The target is a DUF1214 domain-containing protein from Pseudomonadota.

Target sequence: MGALGGEELRPHLASITSRASIHSPEGHRHPLRRGRHPHAGEYKLKVNDVPVGGFWSISVYNADGYFEPNDLNAYSLNNVTAKKDKDCSIEVQFGGCTENSVNCLPIVQGWNYMVRLYRPHKETLDGAWKFPAAMLAK

Starting nanobody, numbered sequentially along the chain: QVKLEESGGGLVQAGGSLRLSCAASGSTSNVFAMGWFRQAPGKEREFVADILLGLGSTYYADSVKGRFTIYRDNYKNTVYLQMNSLKPEDTAVYYCNAIDSIFWPEYWGQGTQVTVSS

Modelled complex:
């Protein structure tokens, strides 16, 4: 690991990766490794009342930990920009995205995602509350 | 892309005050947080303070609480760090940092030197 960036050095920022592996990206990577094969699956998660004092986001990466170029230029979303349902929940779709899709992030073979939480409350840090996992939805 | 310009550094005696400024320009509409880090010679860069531009809430490193205040000017896309009761251990290059809410890239200024003499 080289020098830590601003997000790693902030004591009030936490991150959660979809991959249990220690090989998740150690920092933000921008851009662009040439593409991997598109992933055929569609995955969804739905989240409400994320216990943060400010902000959360989801970023999607390829197997090498880089943003994978796509025609939608869609790499991340967050609680400010995402479209909310009537109950204020946010549903996120991974894969199967078109220009008409809502809250959709394209994926490629070997994909993973990172959730970043700005000022997470205690229950997030101690595990009493967990960010929902993306589940295959076809 | 976001460009950050710091100003306000300089030489000051212990117990004195300085105000640092960081002006953000370019594609700033998605910048969600701005803040300050510092790096003393031979040491790793460390967090000082930041502010959420939407909510205005602030967070401080323990070493500066009560002495430093971060605040913003909505009309100028400028964040300030008021540094009071300065100590020689506050001597460092101070860097402005910003985070974009869409792609989460980090933007850094060039740094401004703060030197506190005893």
């Amino acid at each position: 690991m080289g020098a830590l960036g601003g997000e790693e050095l902030r004591p009030h920022l936490a991150s959660i990766t979809s991959r249990a592996s220690i090989h998740s990206p150690e920092g933000h990577r921008h851009p662009l490794r040439r593409g991997r094969h598109p992933h055929a699956g569609e995955y969804k998660l739905k989240v409400n009342d994320v216990p943060v004092g400010g902000f959360w986001s989801i970023s999607v990466y390829n197997a090498d930990g880089y943003f994978e170029p796509n025609d939608l230029n869609a790499y991340s979303l967050n609680n400010v920009t995402a479209k909310k349902d009537k109950d204020c929940s946010i549903e996120v779709q991974f894969g199967g995205c078109t220009e008409n899709s809502v809250n959709c992030l394209p994926i490629v073979q070997g994909w993973n995602y990172m959730v970043r939480l700005y000022r997470p409350h205690k229950e997030t840090l101690d595990g009493a509350w967990k960010f929902p996992a993306a589940m295959l939805a076809k | 892309q976001v460009k950050l310009e710091e100003s306000g550094g300089g030489l000051v005696q212990a117990g004195g005050s300085l105000r640092l400024s960081c002006a953000a320009s370019g594609s700033t509409s998605n910048v969600f947080a701005m803040g300050w880090f510092r790096q003393a010679p031979g040491k790793e860069r460390e967090f000082v303070a930041d502010i959420l531009l939407g909510l205005g809430s602030t967070y401080y490193a323990d070493s500066v609480k009560g002495r430093f205040t971060i605040y913003r000017d909505n009309y100028k896309n400028t964040v300030y760090l008021q540094m009071n009761s300065l100590k020689p251990e506050d001597t460092a290059v101070y860097y402005c940092n910003a985070i974009d809410s869409i792609f989460w890239p980090e933007y850094w200024g060039q740094g401004t030197q703060v030197t506190v003499s005893s």

All structures here are computed rather than measured, so read every effect on binding as a prediction.

## Arginines at 35 and 97

What do G35R in CDR1 and N97R in CDR3 do together? They are predicted to weaken binding, so the starting design remains the parent sequence. Binder Gly35 grazes target Arg10, and binder Asn97 hydrogen-bonds to it. The mutant has no reliable pose, but two bulky, positive side chains plausibly crowd and repel that arginine.

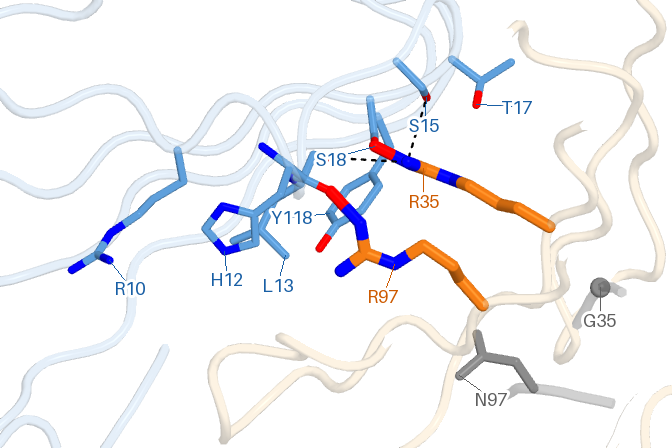
G35R and N97R near target Arg10, His12 and Tyr118, with old side chains gray, new ones orange and target residues blue. Dashes in these pictures mark polar contacts in a single prediction; the discussion ignores those that don't recur across predictions.

## A swap in each CDR

How does a mutant with F32G, G54A and I102N fare? It is predicted to strengthen binding and becomes the parent sequence. Binder Ile102 only brushed target Ser76, whereas Asn102 rests against it and hydrogen-bonds to target Asn78, a sensible match for this polar strand.

In the binder, Gly32 gives up most of the old ring's contact with target Phe55 and Tyr118, and Ala54 makes no lasting contact. The pose shifts, bringing binder Phe103 onto target Leu13 and Phe55. The swaps arrive together, so none gets sole credit.

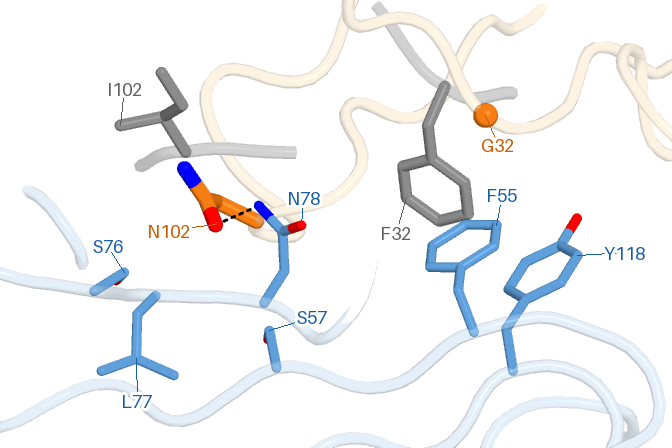
I102N and F32G with target Phe55, Ser76, Asn78 and Tyr118.

## Reworking CDR3

What about I99N, D100Y and N102S? Together they are predicted to weaken binding sharply, and the parent sequence stays. Binder Ile99 and Asp100 had only glancing contacts, while Asn102 bonded to target Asn78. A shorter serine may miss that partner, but with no trustworthy pose the cause remains open.

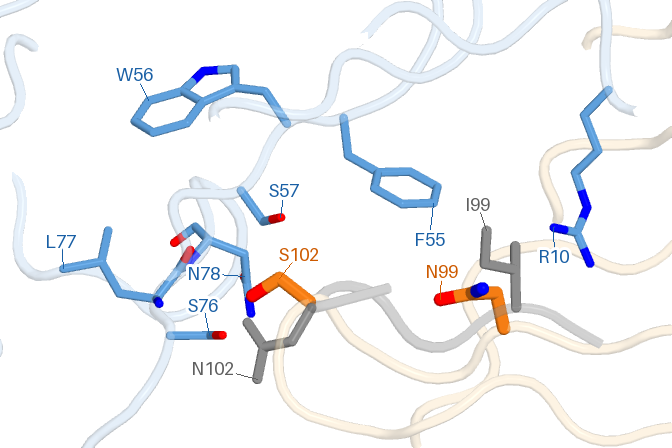
N102S and I99N, overlaid on the earlier pose, with target Arg10, Phe55, Ser76 and Asn78.

## Leucines at 101 and 103

Where do S101L and F103L lead? This pair is predicted to strengthen binding, and both swaps carry forward. Binder Ser101 lay against target Asn78, while Leu101 reaches target Phe55 and Val80, nonpolar partners that should suit it. Binder Leu103 keeps the old ring's contacts with target Leu13, Phe55, Trp56, Ser57, Arg116 and Tyr118, and adds Leu117. Binder Ala33 also settles against target Phe55.

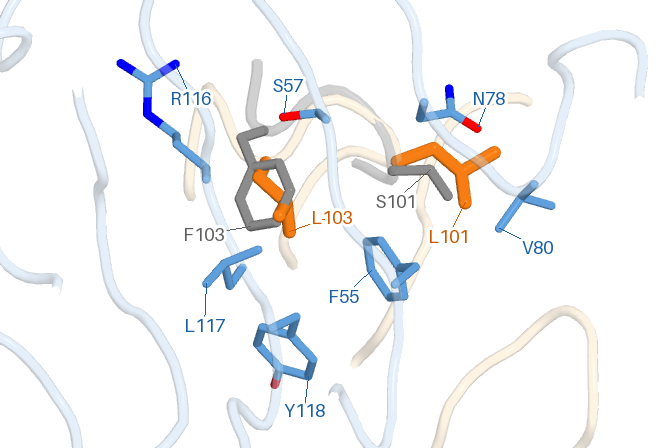
F103L and S101L with target Phe55, Val80, Arg116, Leu117 and Tyr118.

## Tryptophans at 32 and 97

What happens with G32W and N97W? The models predict much weaker binding, so neither is kept. Binder Trp32 meets target Phe55 and Val80, and Trp97 lies against target His12 and Tyr118. However, the hydrogen bond to target Arg10 disappears, and binder Ala33, Asp50 and Ile99 lose packing on target Phe55 or Tyr118. The large rings seem to displace existing contacts.

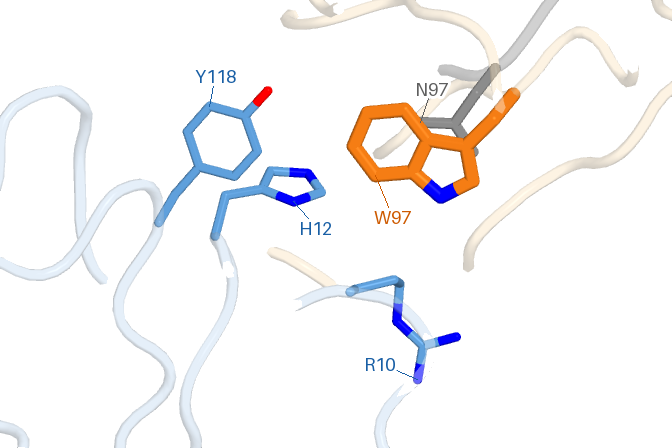
N97W with target Arg10, His12 and Tyr118.

## Revisiting 32 and 102

Suppose G32F and N102I restore two starting residues, alongside E106S? This mutant is predicted to weaken binding greatly and is dropped. The pose shifts, and binder Phe32 regains target Phe55 and Tyr118 as Ala33 loses them. Binder Ile102 has no side-chain amide to bond with target Asn78. At binder position 106, a salt bridge to target Arg10 gives way to a hydrogen bond with the backbone of target Gly5, probably a poor trade.

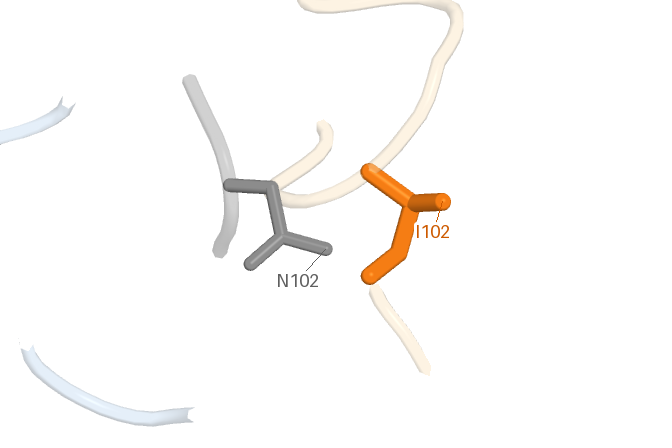
N102I, with the old binder overlaid on the new pose and no target residue near enough to draw.

## Aromatics at 51 and 102

How do I51Y and N102F work out? Predicted binding falls steeply, leaving the parent sequence in place. Binder Phe102 covers target Ser76, Leu77 and Asn78 but loses the hydrogen bond to Asn78, suggesting that coverage cannot replace polar pairing here. In CDR2, Tyr51 loses the isoleucine's slight touch on target Arg119, and binder Ser57 stops bonding to that arginine.

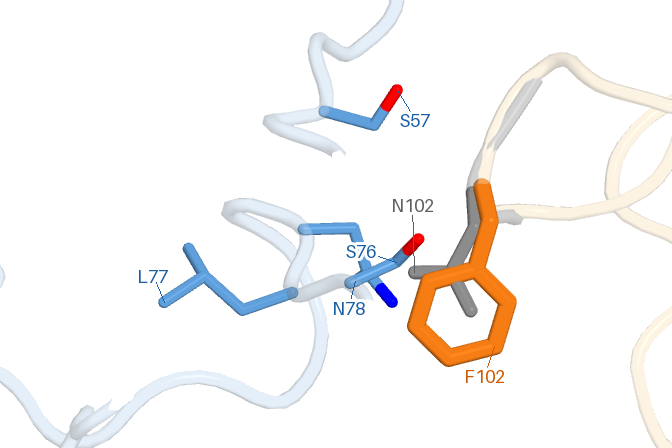
N102F with target Ser57, Ser76, Leu77 and Asn78.

## Positions 57 and 100

What follows from S57I with D100E? The pair is predicted to weaken binding substantially and is set aside. Binder Ser57 held target Arg119 through side-chain and backbone hydrogen bonds, while isoleucine, lacking a hydroxyl, hardly reaches it. Binder position 100 skims target Phe55 with either acid, making the lost bonds the likelier cause.

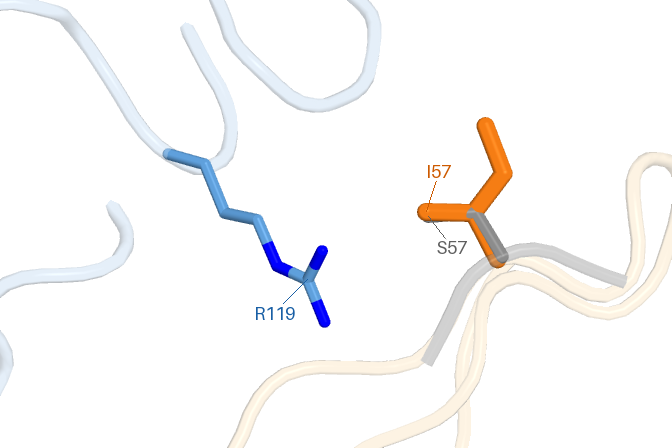
S57I with target Arg119.

## Positions 32 and 58

And G32M with T58E? Binding is predicted to be far weaker, so the parent sequence stands. Binder Met32 leans on target Phe55, but binder Ala33 and Leu101 both lose that ring, suggesting that bulk at 32 gets in their way. Binder Glu58, despite its complementary charge, only grazes target Arg119, as the threonine did.

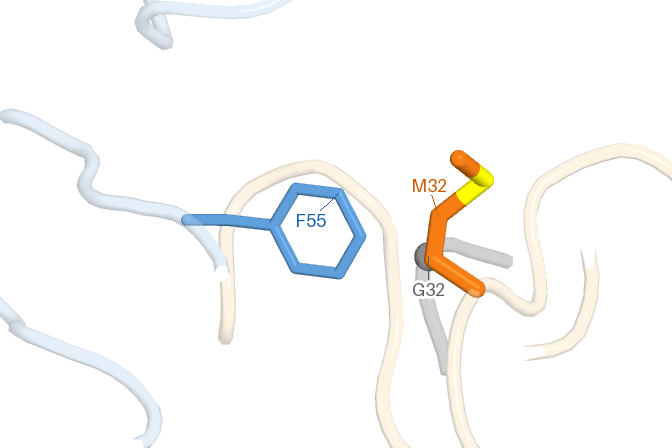
G32M with target Phe55.

## Moving a negative charge

What if D50L removes an acid from CDR2 while N97E adds one to CDR3? The combination is predicted to weaken binding severely and is discarded. Binder Asp50 supplied a hydrogen bond to target Tyr118 and a salt bridge to target Arg119, and leucine can make neither. The mutant has no dependable pose, so whether Glu97 could take over Asn97's bond to target Arg10 is unknown.

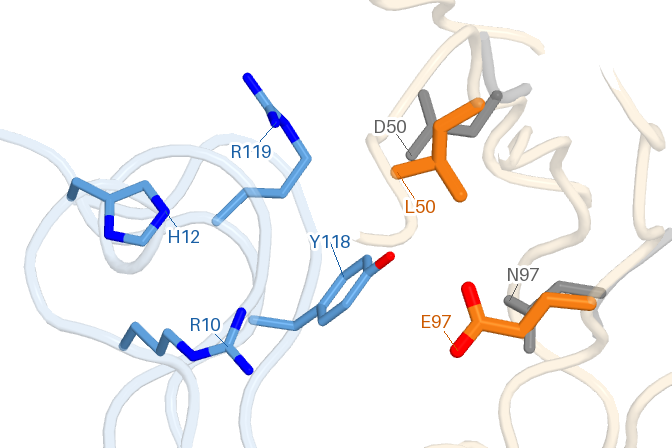
D50L and N97E with target Arg10, His12, Tyr118 and Arg119.

## Along CDR3

How does the binder respond to N97H, I99E and L101I? These swaps are predicted to weaken binding, and none is retained. Binder Glu99 forms a salt bridge with target Arg10 and still touches target Tyr118, but His97 loses the asparagine's bond to Arg10. Binder Ile101 keeps target Phe55 and Val80 and adds Asn78. The new bridge apparently fails to offset the other changes.

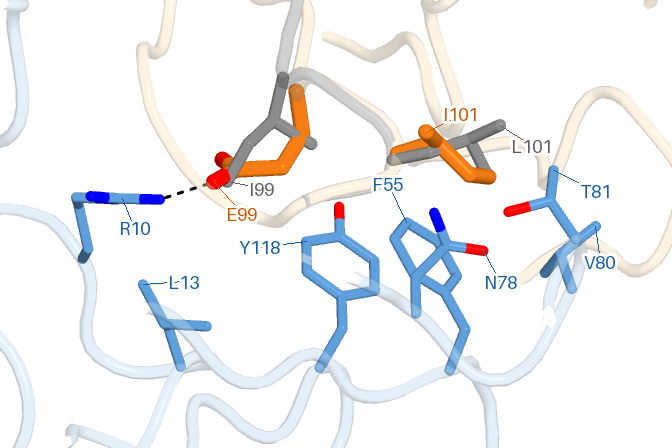
L101I and I99E with target Arg10, Phe55, Asn78, Val80 and Tyr118.

## Three like-for-like swaps

What comes of Y59W, I99V and D100E? Weaker binding is predicted, and the parent sequence is unchanged. Binder Tyr59 sat against target His12, whereas the larger Trp59 lies on target Arg119. Binder Val99 keeps target Tyr118, and Glu100 stays at the edge of target Phe55. Binder Leu103 also loses target Ser57, but these modest changes reveal no clear cause.

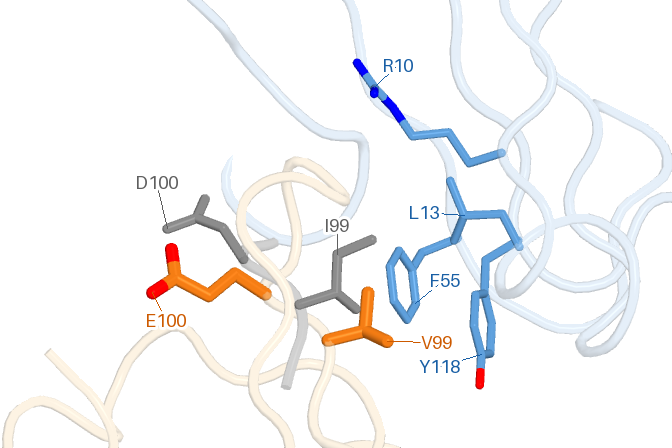
I99V and D100E with target Arg10, Phe55 and Tyr118.

## Positions 59, 100 and 103

What is the effect of Y59R, D100L and L103P? They are predicted to weaken binding by a wide margin and go no further. The pose shifts, and binder Pro103 leaves the leucine's broad site around target Leu13, Phe55 and Tyr118, managing only contact with Phe67 and a backbone bond to Arg116. Binder Arg59 trades target His12 for like-charged Arg119, while Leu100 remains peripheral. Lost packing and repulsion probably both contribute.

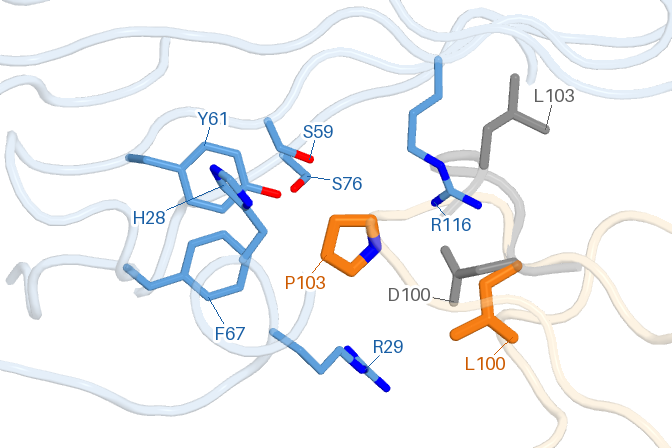
L103P and D100L, with the old binder overlaid on the new pose, near target Arg29, Phe67 and Arg116.

## An amide and a lysine

How do D50N and L101K compare with the parent sequence? They are predicted to weaken binding heavily and are rejected. No convincing pose emerges, so only chemistry can suggest why. Binder Asn50 lacks the charge that paired with target Arg119, and Lys101 would bring a charge to where leucine met nonpolar target Phe55 and Val80.

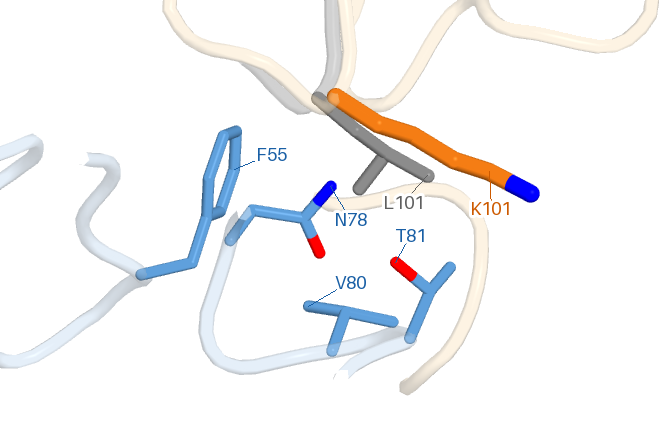
L101K, overlaid on the earlier pose, with target Phe55, Asn78 and Val80.

## Nonpolar swaps at 52 and 99

What do L52F and I99L bring? The prediction is weaker binding, so the parent sequence holds. Binder Phe52 keeps target Gly54, Phe55 and Tyr118 but loses Arg119, and binder Ala33 slips off Phe55. Binder Leu99 keeps target Tyr118 and adds Arg10, while Asp50 gains bonds to target Arg10 and His12. With gains and losses mixed, the contacts do not settle the reason.

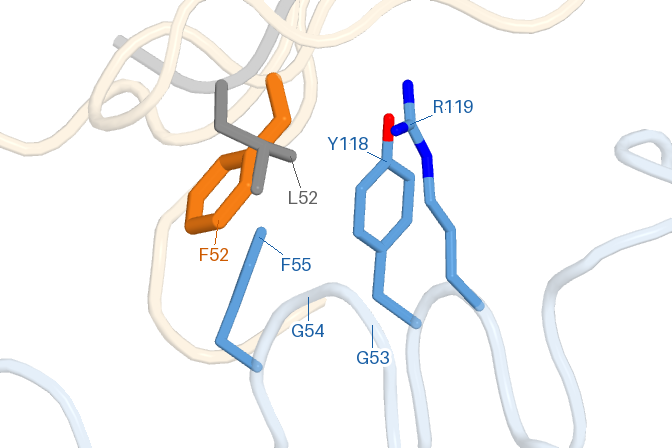
L52F with target Gly54, Phe55, Tyr118 and Arg119.

## Phenylalanines at 103 and 104

What happens when L103F joins W104F? This mutant is predicted to strengthen binding and takes over as the parent sequence. Binder Phe103 touches the same target residues as leucine did, perhaps filling the site more snugly. Binder Phe104 gives up the tryptophan's contacts with target His30 and Phe67 and finds no stable replacement.

Elsewhere, binder Asp50 regains a hydrogen bond to target His12, while Asn102 loses a backbone bond to target Ser57. Since the earlier F103L was also part of a favored pair, phenylalanine alone cannot be credited.

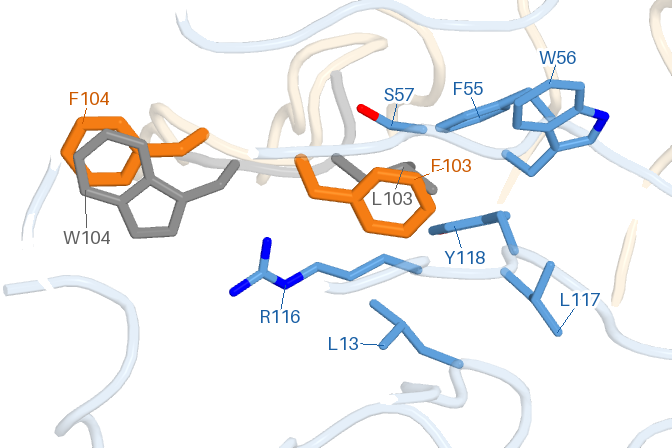
L103F and W104F with target Leu13, Phe55, Trp56, Arg116 and Tyr118.

## Positions 102 and 103

Where does N102S with F103W land? It is predicted to weaken binding dramatically, and both swaps are left behind. Binder Ser102 trades the hydrogen bond to target Asn78 for a backbone bond to target Ser76. Binder Trp103, possibly too large for the phenylalanine's site, moves out to target Phe67, while Phe104 picks up target Leu13 and Phe55.

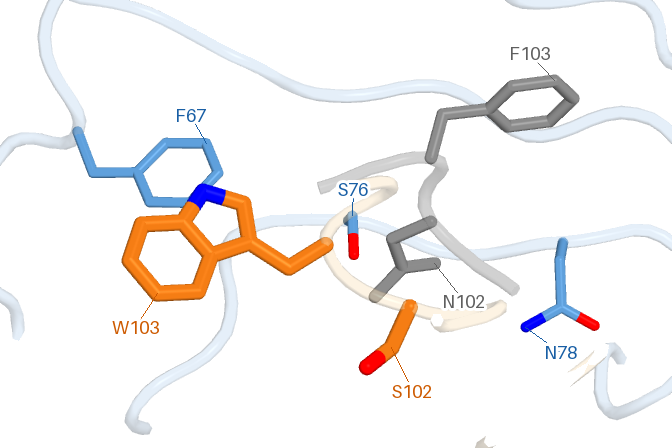
F103W and N102S, with the old binder overlaid on the new pose, near target Phe67, Ser76 and Asn78.

## What this target wants

The best design carries F32G, G54A, S101L, I102N and W104F. Its modeled interface is confident, and it is predicted to bind far more strongly than the starting nanobody.

Final sequence: QVKLEESGGGLVQAGGSLRLSCAASGSTSNVGAMGWFRQAPGKEREFVADILLALGSTYYADSVKGRFTIYRDNYKNTVYLQMNSLKPEDTAVYYCNAIDLNFFPEYWGQGTQVTVSS

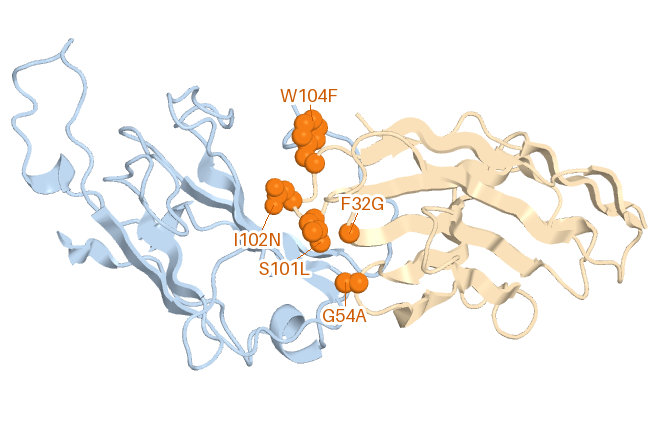
The final complex, with the target pale blue, the binder pale orange and side chains that differ from the start as orange spheres.

The predictions favor nonpolar packing around target Phe55 and Tyr118. On the binder, that means phenylalanine or leucine at 103, Leu101 reaching toward target Val80, and Ala33, Leu52 and Ile99 alongside, with glycine at 32 apparently leaving them room. Framework Phe37, Arg45, Phe47 and Trp108, together with CDR2 Tyr59, cover the target loop from Leu9 to His12.

Around that core, the models favor specific polar partners: binder Asn102 for target Asn78, Asp50 and Ser57 for target Arg119, and Asn97 and Glu106 for target Arg10. Binder Asp50 also bonds to target His12 and Tyr118.

Every mutant combined swaps, so the warnings are inferences. The predictions argue against bulk at binder position 32, proline or tryptophan at 103, lysine at 101, new positive charges near the target's arginines, and giving up established hydrogen bonds for extra packing.